The target was alpha-ribazole phosphatase from an Armatimonadota bacterium.

Target sequence: MVTRLFLVRHGETEWNAAHRIQGQTDVPLNEQGLRQASAVAAYLAAESLTAVYASNLSRARQTAEAIAAVHGLPVHLAPELREVDFGEWEGLDEAAIAARFPEEYRLWREDSLRHRPPGGETIAALRARAAQVYDRVVAAHAGETVALVGHGGSIRALVLHAIGLPLEAYSRLRMRNAAVSLVEIGDRGPVLARFNHTCFLEE

Starting nanobody (VHH) binder, numbered sequentially along the chain: QVQLQESGGGLVQPGGSLRLSCAASGFTFSTAGLRWYRQAPGEEREFVAFIHAKGGKTNYADSVKGRFTISRDNGKNTLYLQMNSLKPEDTAVYFCVAQLEGFDPSWGQGTQVTVSS

A model of the two together, with the target as the first chain:
């Protein structure tokens, strides 16, 4: 009996292209992001998906809708899959953050696990809510294949939880737009069988 | 209020057949994805089969492919599991499961299937 979780980061947005912090600000997919969502859907078309979950933010929901449509499934919205709340940094690029919040930015750059953006959340809080979603999905879908669509931060938090990595590993994981990762949960416990896979996008 | 009531279980010899039914009420049956799960004594619950709301697309656990058939009758609000070529390993309580919105699927009470010579 193997439970399979496909973990998908949403496609590109205009703020990704402009290097602006998005957090929980509701930015939709751009044209490239829509193409990426279609490519992810095609990549997963051969999988026997029985459920699709997504962050309620438009960029994640739109990516999930493309996947779900191929499988004839609804999208189950899970606000707990939202990106890190970046608070007052949302909408800003790095230069603007450094200029407007020099001390907070310096501290966060030195140790983003100990410090949070002004008005935002810690990475520990992100992992706690991501873990709740992961555990509930695994319990509800034992032996099934399910997709979870989220963000760079929330997908990394799911990976940390799934394979028991310490929070300090968060910054050592890379997550590209539209990347697909796979966690398989079998008799030997959870395995990260695929991580940050984007080969299907380069066509 | 969601209600799921399984029936059709019983004792059968290896190689035999059973048809399970699940009568459903309290939700819009035609729009729900529906599942069968089973639980053998001392074991975790195990996925058996899934049927989509639209188009009747189905998915099966590898252990039952080719032997079990899931189907639905939206006119009768009933989910079925036709079980053929039954083996002792199929002995379990079989549950009807409906997932509507959110994470919390609704479970029936279960029906016992015993495959024994």
């Amino acid at each position: 009996m193997v439970t399979r979780l496909f973990l998908v980061r949403h496609g590109e947005t205009e703020w990704n292209a402009a290097h602006r912090i998005q957090g929980q600000t509701d930015v939709p997919l751009n044209e490239q992001g829509l193409r990426q969502a279609s490519a992810v859907a095609a990549y997963l078309a051969a999988e026997s998906l029985t459920a699709v979950y997504a962050s309620n933010l438009s960029r994640a929901r739109q990516t999930a809708e493309a996947i779900a449509a191929v499988h004839g499934l609804p999208v189950h919205l899970a606000p707990e899959l939202r990106e890190v709340d970046f608070g007052e940094w949302e909408g800003l690029d790095e230069a603007a953050i450094a200029a407007r919040f020099p001390e907070e930015y310096r501290l966060w750059r030195e140790d983003s696990l100990r410090h949070r953006p002004p008005g935002g959340e810690t990475i520990a809080a992100l992992r706690a809510r991501a873990a709740q979603v992961y555990d509930r999905v695994v319990a509800a879908h034992a032996g099934e294949t399910v997709a979870l669509v989220g963000h760079g931060g929330s997908i990394r938090a799911l990976v940390l939880h799934a394979i028991g990595l310490p929070l300090e590993a968060y910054s050592r994981l890379r997550m590209r737009n539209a990347a697909v990762s796979l966690v398989e949960i079998g008799d030997r416990g959870p395995v990260l069988a695929r991580f940050n896979h984007t080969c299907f996008l380069e066509e | 209020q969601v209600q799921l009531q399984e029936s059709g279980g019983g004792l059968v010899q290896p190689g035999g057949s059973l048809r399970l039914s699940c009568a459903a009420s309290g939700f819009t049956f035609s729009t729900a994805g529906l599942r069968w799960y089973r639980q053998a004594p001392g074991e975790e619950r195990e996925f058996v089969a899934f049927i989509h709301a639209k188009g009747g697309k189905t998915n099966y656990a590898d252990s039952v492919k080719g032997r079990f058939t899931i189907s639905r009758d939206n006119g009768k609000n009933t989910l079925y599991l036709q079980m053929n070529s039954l083996k002792p390993e199929d002995t379990a309580v079989y549950f009807c499961v409906a997932q509507l919105e959110g994470f919390d699927p609704s479970w029936g009470q279960g029906t016992q299937v015993t495959v024994s010579s």

All structures and binding outcomes described here were predicted by computer rather than measured.

The first mutant combined His52 to Glu, Lys54 to Gln and Gly55 to Arg in the binder's CDR2, and was predicted to produce much looser binding than the starting design, the initial baseline. His52 had hydrogen-bonded to the backbone of target His71 and rested against that residue and Leu73, whereas positions 54 and 55 had made no lasting contact. The mutant could not be placed reliably on the target, leaving the cause uncertain.

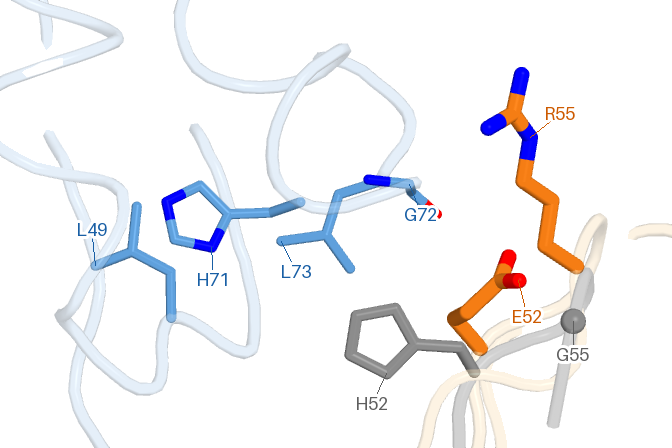
His52 to Glu and Gly55 to Arg near target His71, Gly72 and Leu73, with old side chains in gray, new ones in orange and target residues in blue. Dashes in these pictures mark polar contacts in a single prediction; the discussion ignores those that don't recur across predictions.

When Lys54 to Gln and Gly55 to Arg were instead combined with Gln99 to Leu in CDR3, predicted affinity increased greatly. Neither CDR2 substitution engaged the target. Leu99 retained the glutamine's contact with target His76 but gave up its hydrogen bond to Tyr53, which now bonded to the backbone of binder Phe103. A nonpolar residue at 99 may have let the loop settle more favorably, although its effect was not isolated. This mutant became the baseline.

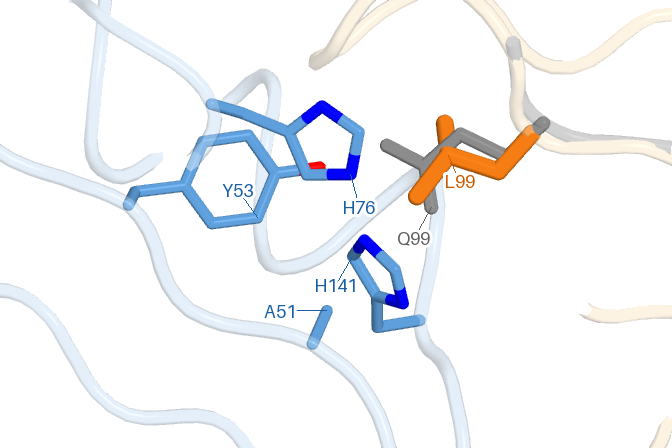
Gln99 to Leu beside target Tyr53 and His76.

Under Leu100 to Ile, Gly102 to Leu and Asp104 to Ser, all in CDR3, modelled affinity went down sharply. Leu102 lay against target Tyr53, His76, Leu77 and Ala78, but the glycine's backbone hydrogen bond to His76 disappeared, as did that from binder Phe103 to Tyr53. Ser104 only grazed target Arg136, formerly a salt-bridge partner, and Ile100 lost a marginal contact with His76. The added nonpolar surface apparently could not compensate.

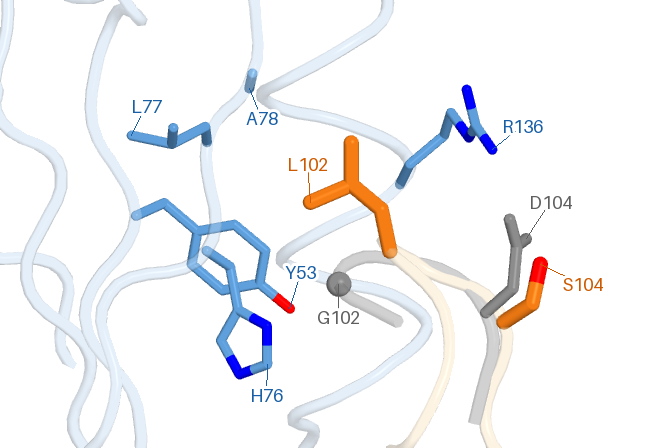
Gly102 to Leu and Asp104 to Ser with target Tyr53, His76, Ala78 and Arg136.

With Phe50 to Thr and Lys57 to Leu in CDR2 and Phe103 to His in CDR3, binding was expected to be greatly reduced. No dependable binding arrangement emerged. Phe50 had covered target Thr50 and Leu73, and Phe103 had nestled among Tyr53, Ala78, Val133, Arg136 and Val137, while Lys57 had merely brushed His71. Smaller, more polar replacements for both rings plausibly left these largely nonpolar surfaces poorly covered.

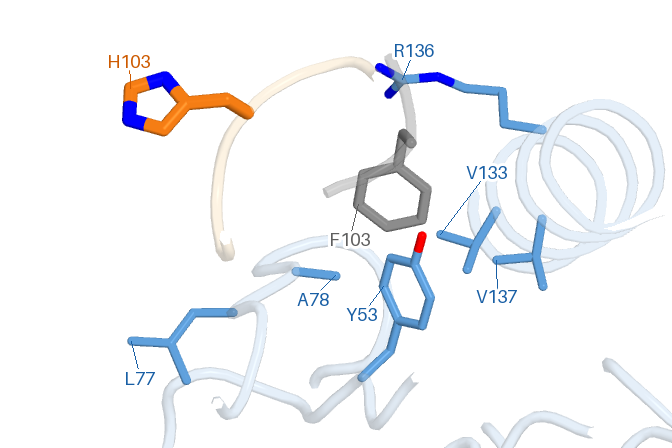
Phe103 to His, superimposed on the baseline pose, among target Tyr53, Ala78, Val133 and Val137.

When the binder underwent Arg35 to Ser in CDR1, His52 to Asn and Leu99 to Ser, the complex was predicted to form far less readily. Its geometry was uncertain. Arg35 had formed a salt bridge with target Glu144 and a hydrogen bond to the backbone of Thr50, and serine lacks the charge and length to do the same. The residues that had met target Leu73 and His76 were also shortened.

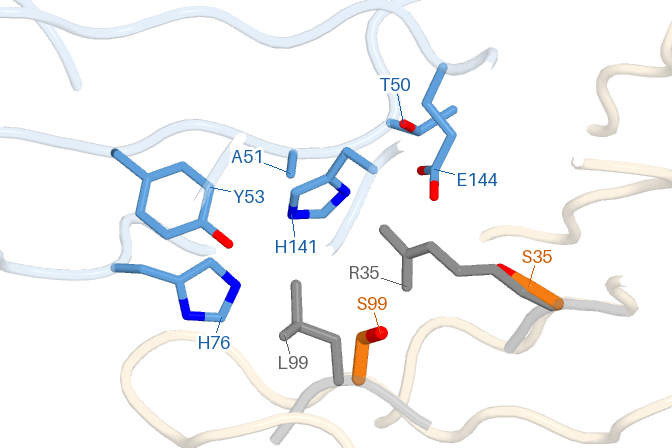
Leu99 to Ser and Arg35 to Ser, overlaid on the baseline pose, near target Thr50, His76 and Glu144.

Leu99 to Phe, Leu100 to Glu and Gly102 to Ser produced much looser modelled binding than the baseline. Phe99 met target Ala140 and His141 instead of His76, which Glu100 skimmed much as the leucine had. Ser102 made no sustained contact, and the backbone hydrogen bonds from binder positions 102 and 103 were both lost, suggesting that CDR3 no longer sat as before.

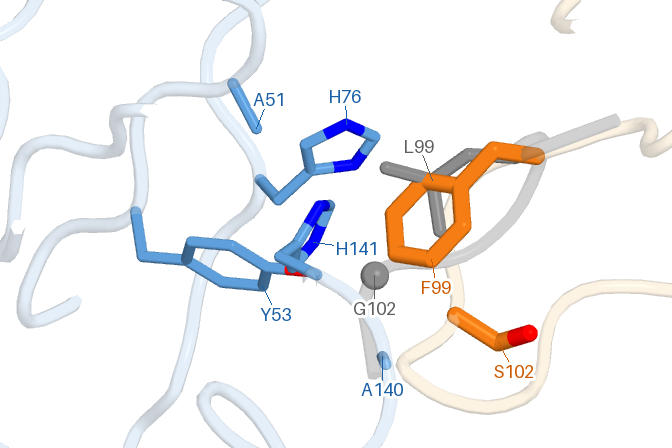
Leu99 to Phe and Gly102 to Ser with target His76, Ala140 and His141.

For the mutant carrying Gly102 to Pro, Phe103 to Asn and Pro105 to Ile, predicted affinity decreased markedly. Proline, which restricts the backbone and has no amide hydrogen, lost the bond to target His76. Asn103 reached only Tyr53, and the salt bridge between binder Asp104 and target Arg136 vanished. Ile105 preserved the contact with target Ala140, so the damage more likely arose at 102 or 103.

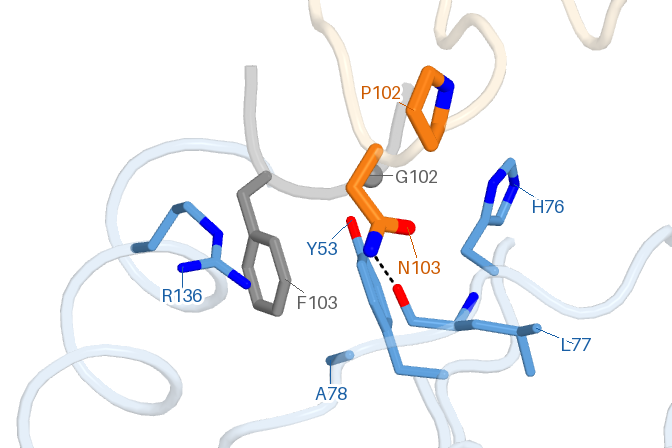
Phe103 to Asn and Gly102 to Pro near target Tyr53, His76 and Arg136, with the baseline binder laid onto the mutant's pose.

Under Leu99 to Val, Phe103 to Ala and Asp104 to Pro, computed affinity fell steeply. No trustworthy complex was obtained. The substitutions shortened the residue against target His76, removed the ring beside Tyr53 and eliminated the charge facing Arg136. Alanine would probably leave much of the phenylalanine's site empty, and proline might also have distorted the loop.

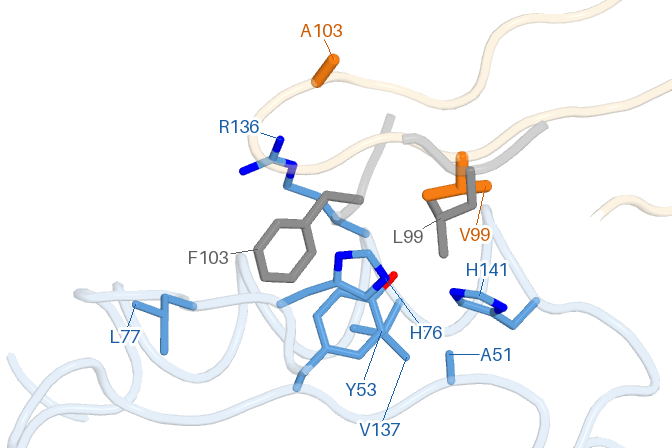
Phe103 to Ala and Leu99 to Val, placed on the baseline pose, with target Tyr53, His76 and Arg136.

With Gly102 to Asn, Phe103 to Thr and Asp104 to Thr applied, predicted binding was greatly reduced. Asn102 scarcely reached target His76, and Thr104 lost the salt bridge. Thr103 still touched target Tyr53 but no longer Ala78, Val133 or Val137. New hydrogen bonds joined Thr103 to target Arg136, binder Tyr37 to the backbone of target Ala140, and the backbone of binder Leu100 to His76, yet these seemed a poor exchange for the lost interactions.

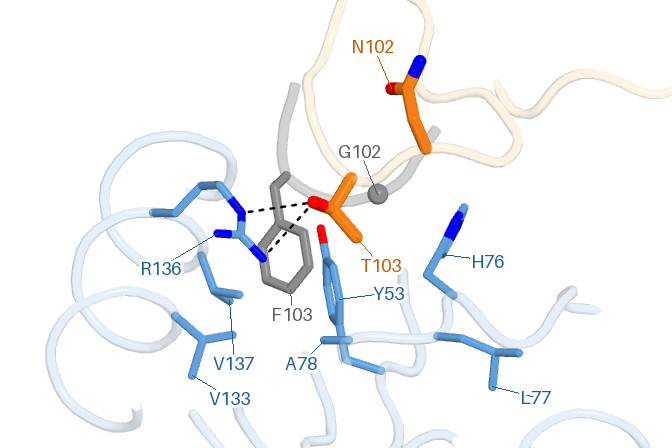
Phe103 to Thr and Gly102 to Asn with target Tyr53, His76, Val133 and Arg136.

After Phe50 to Tyr, Glu101 to Tyr and Pro105 to Lys, the complex was expected to form much less readily. The mutant had no well-defined position on the target. Tyr50 added a hydroxyl to the ring that had lain on target Thr50 and Leu73, and Lys105 introduced a charge where proline had met Ala140. Either could be costly to bury, whereas Glu101 had been only lightly engaged with target His76.

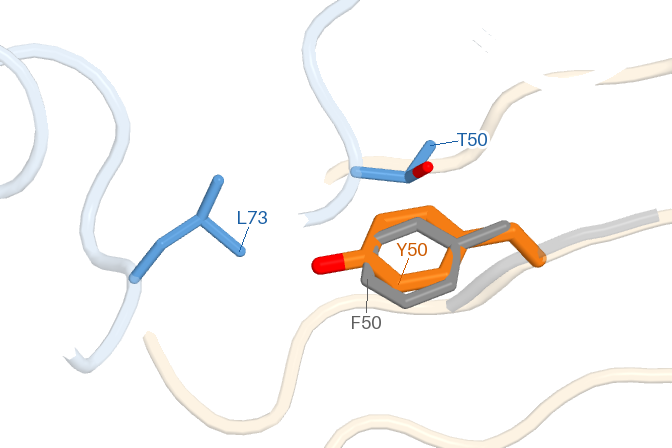
Phe50 to Tyr, superimposed on the baseline pose, against target Thr50 and Leu73.

Arg35 to Asn, Glu101 to Tyr and Gly102 to Ile, compared with the baseline, gave far looser predicted binding. The arrangement of the complex was again unresolved. Neutral asparagine could not form a salt bridge with target Glu144, and branched isoleucine may have disfavored the backbone shape that let Gly102 bond to His76. The contribution of Tyr101 could not be separated from these.

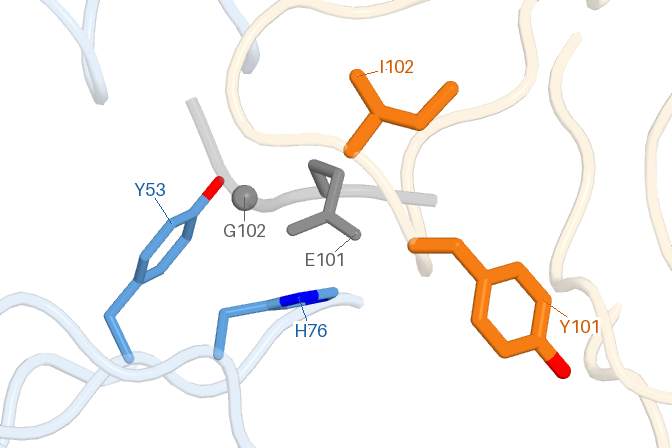
Gly102 to Ile and Glu101 to Tyr, overlaid on the baseline pose, beside target Tyr53 and His76.

With Arg35 to His, His52 to Trp and Asp104 to Gln, computed affinity decreased substantially. No reliable structure was available to explain this. Histidine is shorter than arginine and mostly uncharged, and glutamine is neutral, so the salt bridges to target Glu144 and Arg136 were presumably forfeited. Tryptophan may also have crowded the space beside target Leu73.

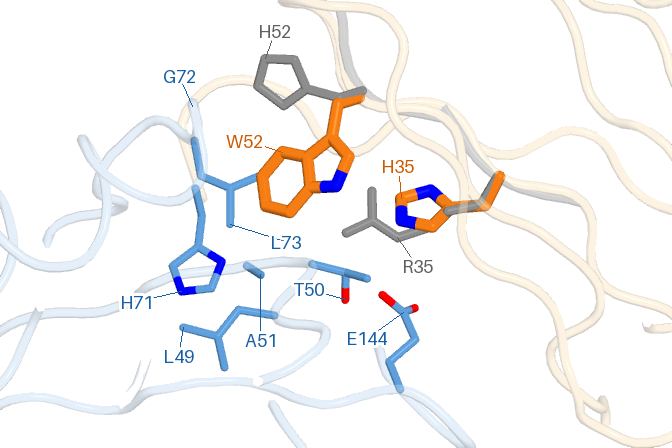
His52 to Trp and Arg35 to His, placed on the baseline pose, near target Thr50, Leu73 and Glu144.

Under His52 to Glu, Asn59 to Met in CDR2 and Phe103 to Met, predicted affinity went up. Glu52 only brushed target His71, Gly72 and Leu73, but binder Arg55 now hydrogen-bonded to the backbones of target Ala69 and Val70, at the end of a helix, where exposed carbonyls suit a positive side chain. Met59 kept the contacts with target Ser48 and Thr50. Met103, long and nonpolar, retained Tyr53, Ala78, Val133 and Arg136, though not Val137 or the backbone bond to Tyr53. Glu52 had also appeared in the first mutant, so its effect seemed to depend on context. All three substitutions entered the baseline.

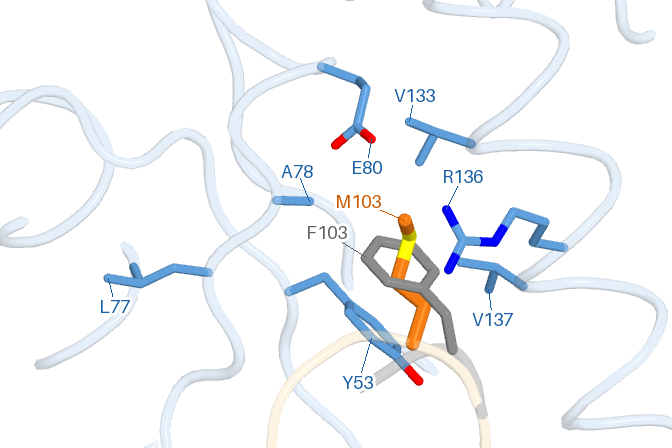
Phe103 to Met among target Tyr53, Ala78, Val133 and Arg136.

With Met59 to Val, Asp104 to Leu and Pro105 to Met applied, modelled binding was enhanced. Val59 still met target Ser48 and Thr50, and Met105 extended from Ala140 to His141. Leu104 made no lasting contact, so the salt bridge to target Arg136 proved dispensable here. Binder Met103 lost target Val133, but binder Glu52 and Arg55 settled against Gly72, and binder Lys57 hydrogen-bonded to His71. The gain may have reflected both the reach of Met105 and closer seating of CDR2. This mutant became the baseline.

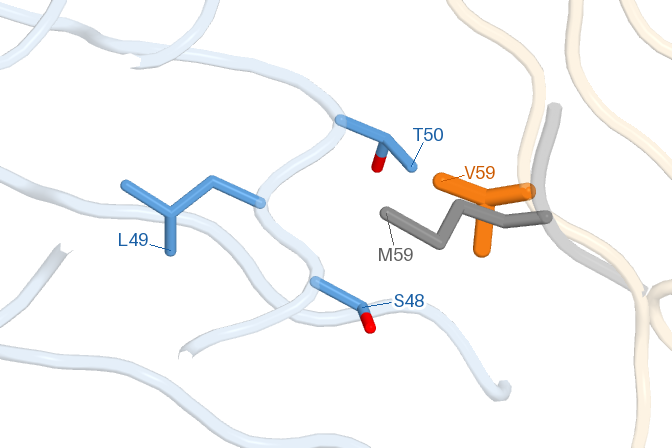
Met59 to Val beside target Ser48, Leu49 and Thr50.

When the binder underwent Arg55 to Phe, Val59 to Ala and Leu99 to Asn, the complex was predicted to form far less readily. Its structure could not be established. Phenylalanine could not replace the arginine's hydrogen bond to the backbone of target Ala69, alanine offered less surface to Ser48 and Thr50, and asparagine returned a polar group to the site beside His76. Any of these might have contributed.

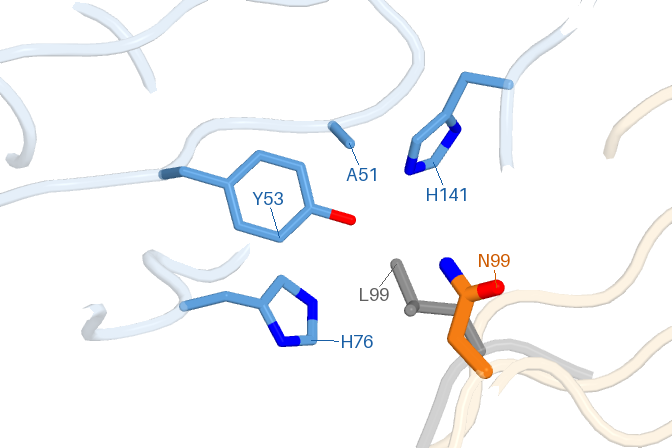
Leu99 to Asn, superimposed on the baseline pose, near target Tyr53 and His76.

Glu52 to His, Met103 to Ala and Met105 to Pro produced much looser computed binding than the baseline. The restored His52 hydrogen-bonded to the backbone of target His71 and touched Leu73, but no longer lay against Gly72. Ala103 kept target Tyr53 while losing Arg136, and Pro105 kept Ala140 while losing His141. The reduced reach of CDR3 offered one plausible explanation.

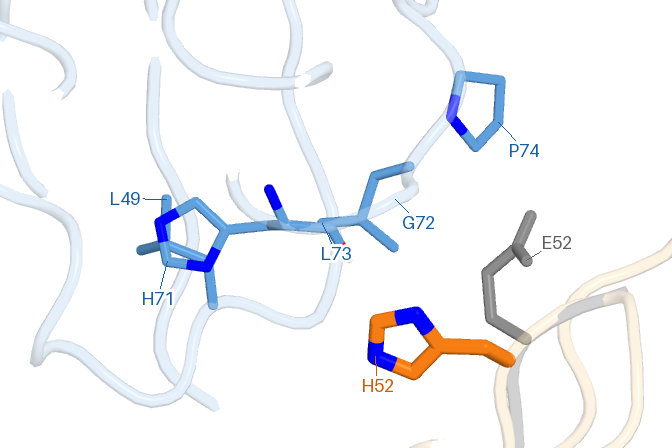
Glu52 to His with target His71, Gly72 and Leu73.

When Glu52 to His and Met105 to Pro were accompanied by Met103 to Leu, predicted affinity also decreased greatly. Leu103 contacted target Tyr53, Arg136 and Val137, but Pro105 again missed His141. His52 bonded to the backbone of target Gly72 and met Leu73 and Pro74, while binder Arg55 lost its hold on Ala69 and Gly72, and binder Lys57 its bond to His71. Since a larger residue at 103 did not restore predicted binding, the shared reversions at 52 and 105 were suspect, although methionine may also have suited 103 better than either replacement.

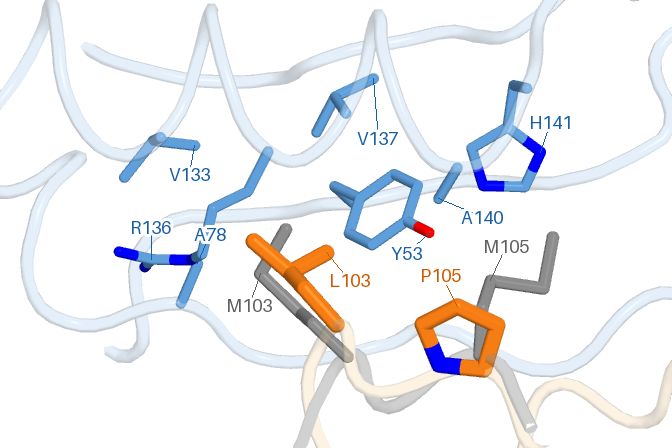
Met103 to Leu and Met105 to Pro with target Tyr53, Arg136, Ala140 and His141.

Under Arg35 to Asn, Glu52 to Thr and Met105 to Asp, modelled affinity went down sharply. As with every mutant lacking Arg35, no convincing complex emerged. Besides removing the salt-bridge partner of target Glu144, the substitutions shortened the residue against Gly72 and Leu73 and placed a charge where methionine had covered Ala140 and His141.

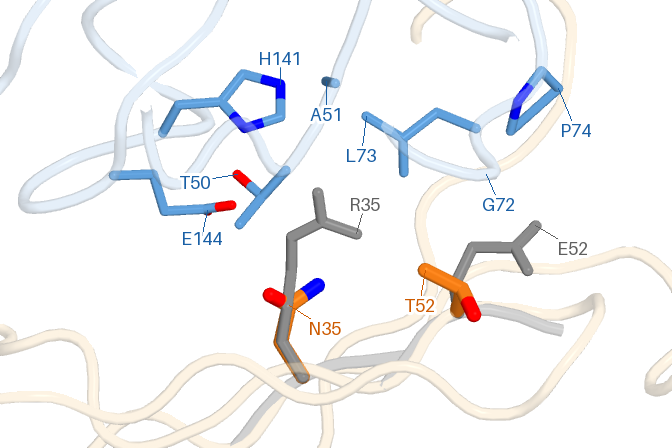
Arg35 to Asn and Glu52 to Thr, overlaid on the baseline pose, near target Thr50, Leu73 and Glu144.

The best design overall was therefore the baseline established by Met59 to Val, Asp104 to Leu and Pro105 to Met, which also inherited Glu52, Gln54, Arg55, Leu99 and Met103. It was predicted to bind far better than the starting design, through a confidently modelled interface.

Final sequence: QVQLQESGGGLVQPGGSLRLSCAASGFTFSTAGLRWYRQAPGEEREFVAFIEAQRGKTVYADSVKGRFTISRDNGKNTLYLQMNSLKPEDTAVYFCVALLEGMLMSWGQGTQVTVSS

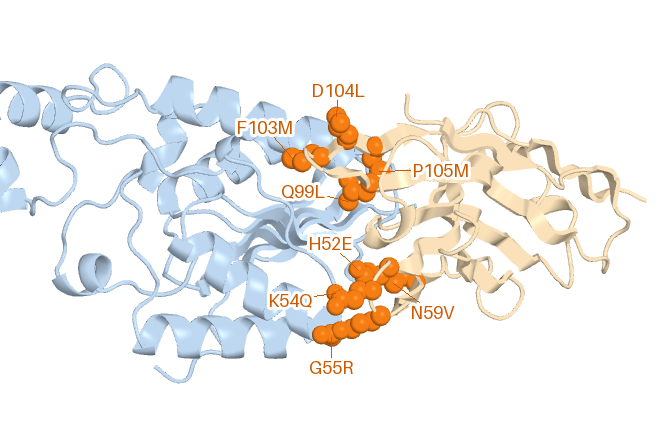
The final complex, with the target in pale blue, the binder in pale orange and side chains that differ from the start as orange spheres.

Although substitutions were never tested singly, the predictions favored a consistent set of features. Binder Arg35 supplied a long, positive side chain to target Glu144 and the Thr50 backbone, supported by framework Tyr37 and Phe47 along target Ala142 to Glu144. In CDR2, they favored Phe50 over target Thr50 and Leu73, with a compact nonpolar Val59 against Ser48 and Thr50. Glu52 lay beside target Gly72 and Leu73, while Arg55 and Lys57 provided long hydrogen-bond donors to the Ala69 backbone and His71. In CDR3, they favored leucine at 99 against target His76, glycine at 102, methionine or phenylalanine at 103 against Tyr53 and Arg136, and methionine at 105 across Ala140 and His141. An acid at 104 was not required.

The predictions argued against replacing Arg35, Phe50 or Gly102, against small or polar residues at 99 and 103, and against a charge at 105. Additional hydrogen bonds or contacts did not improve predicted binding when they came at the expense of these features.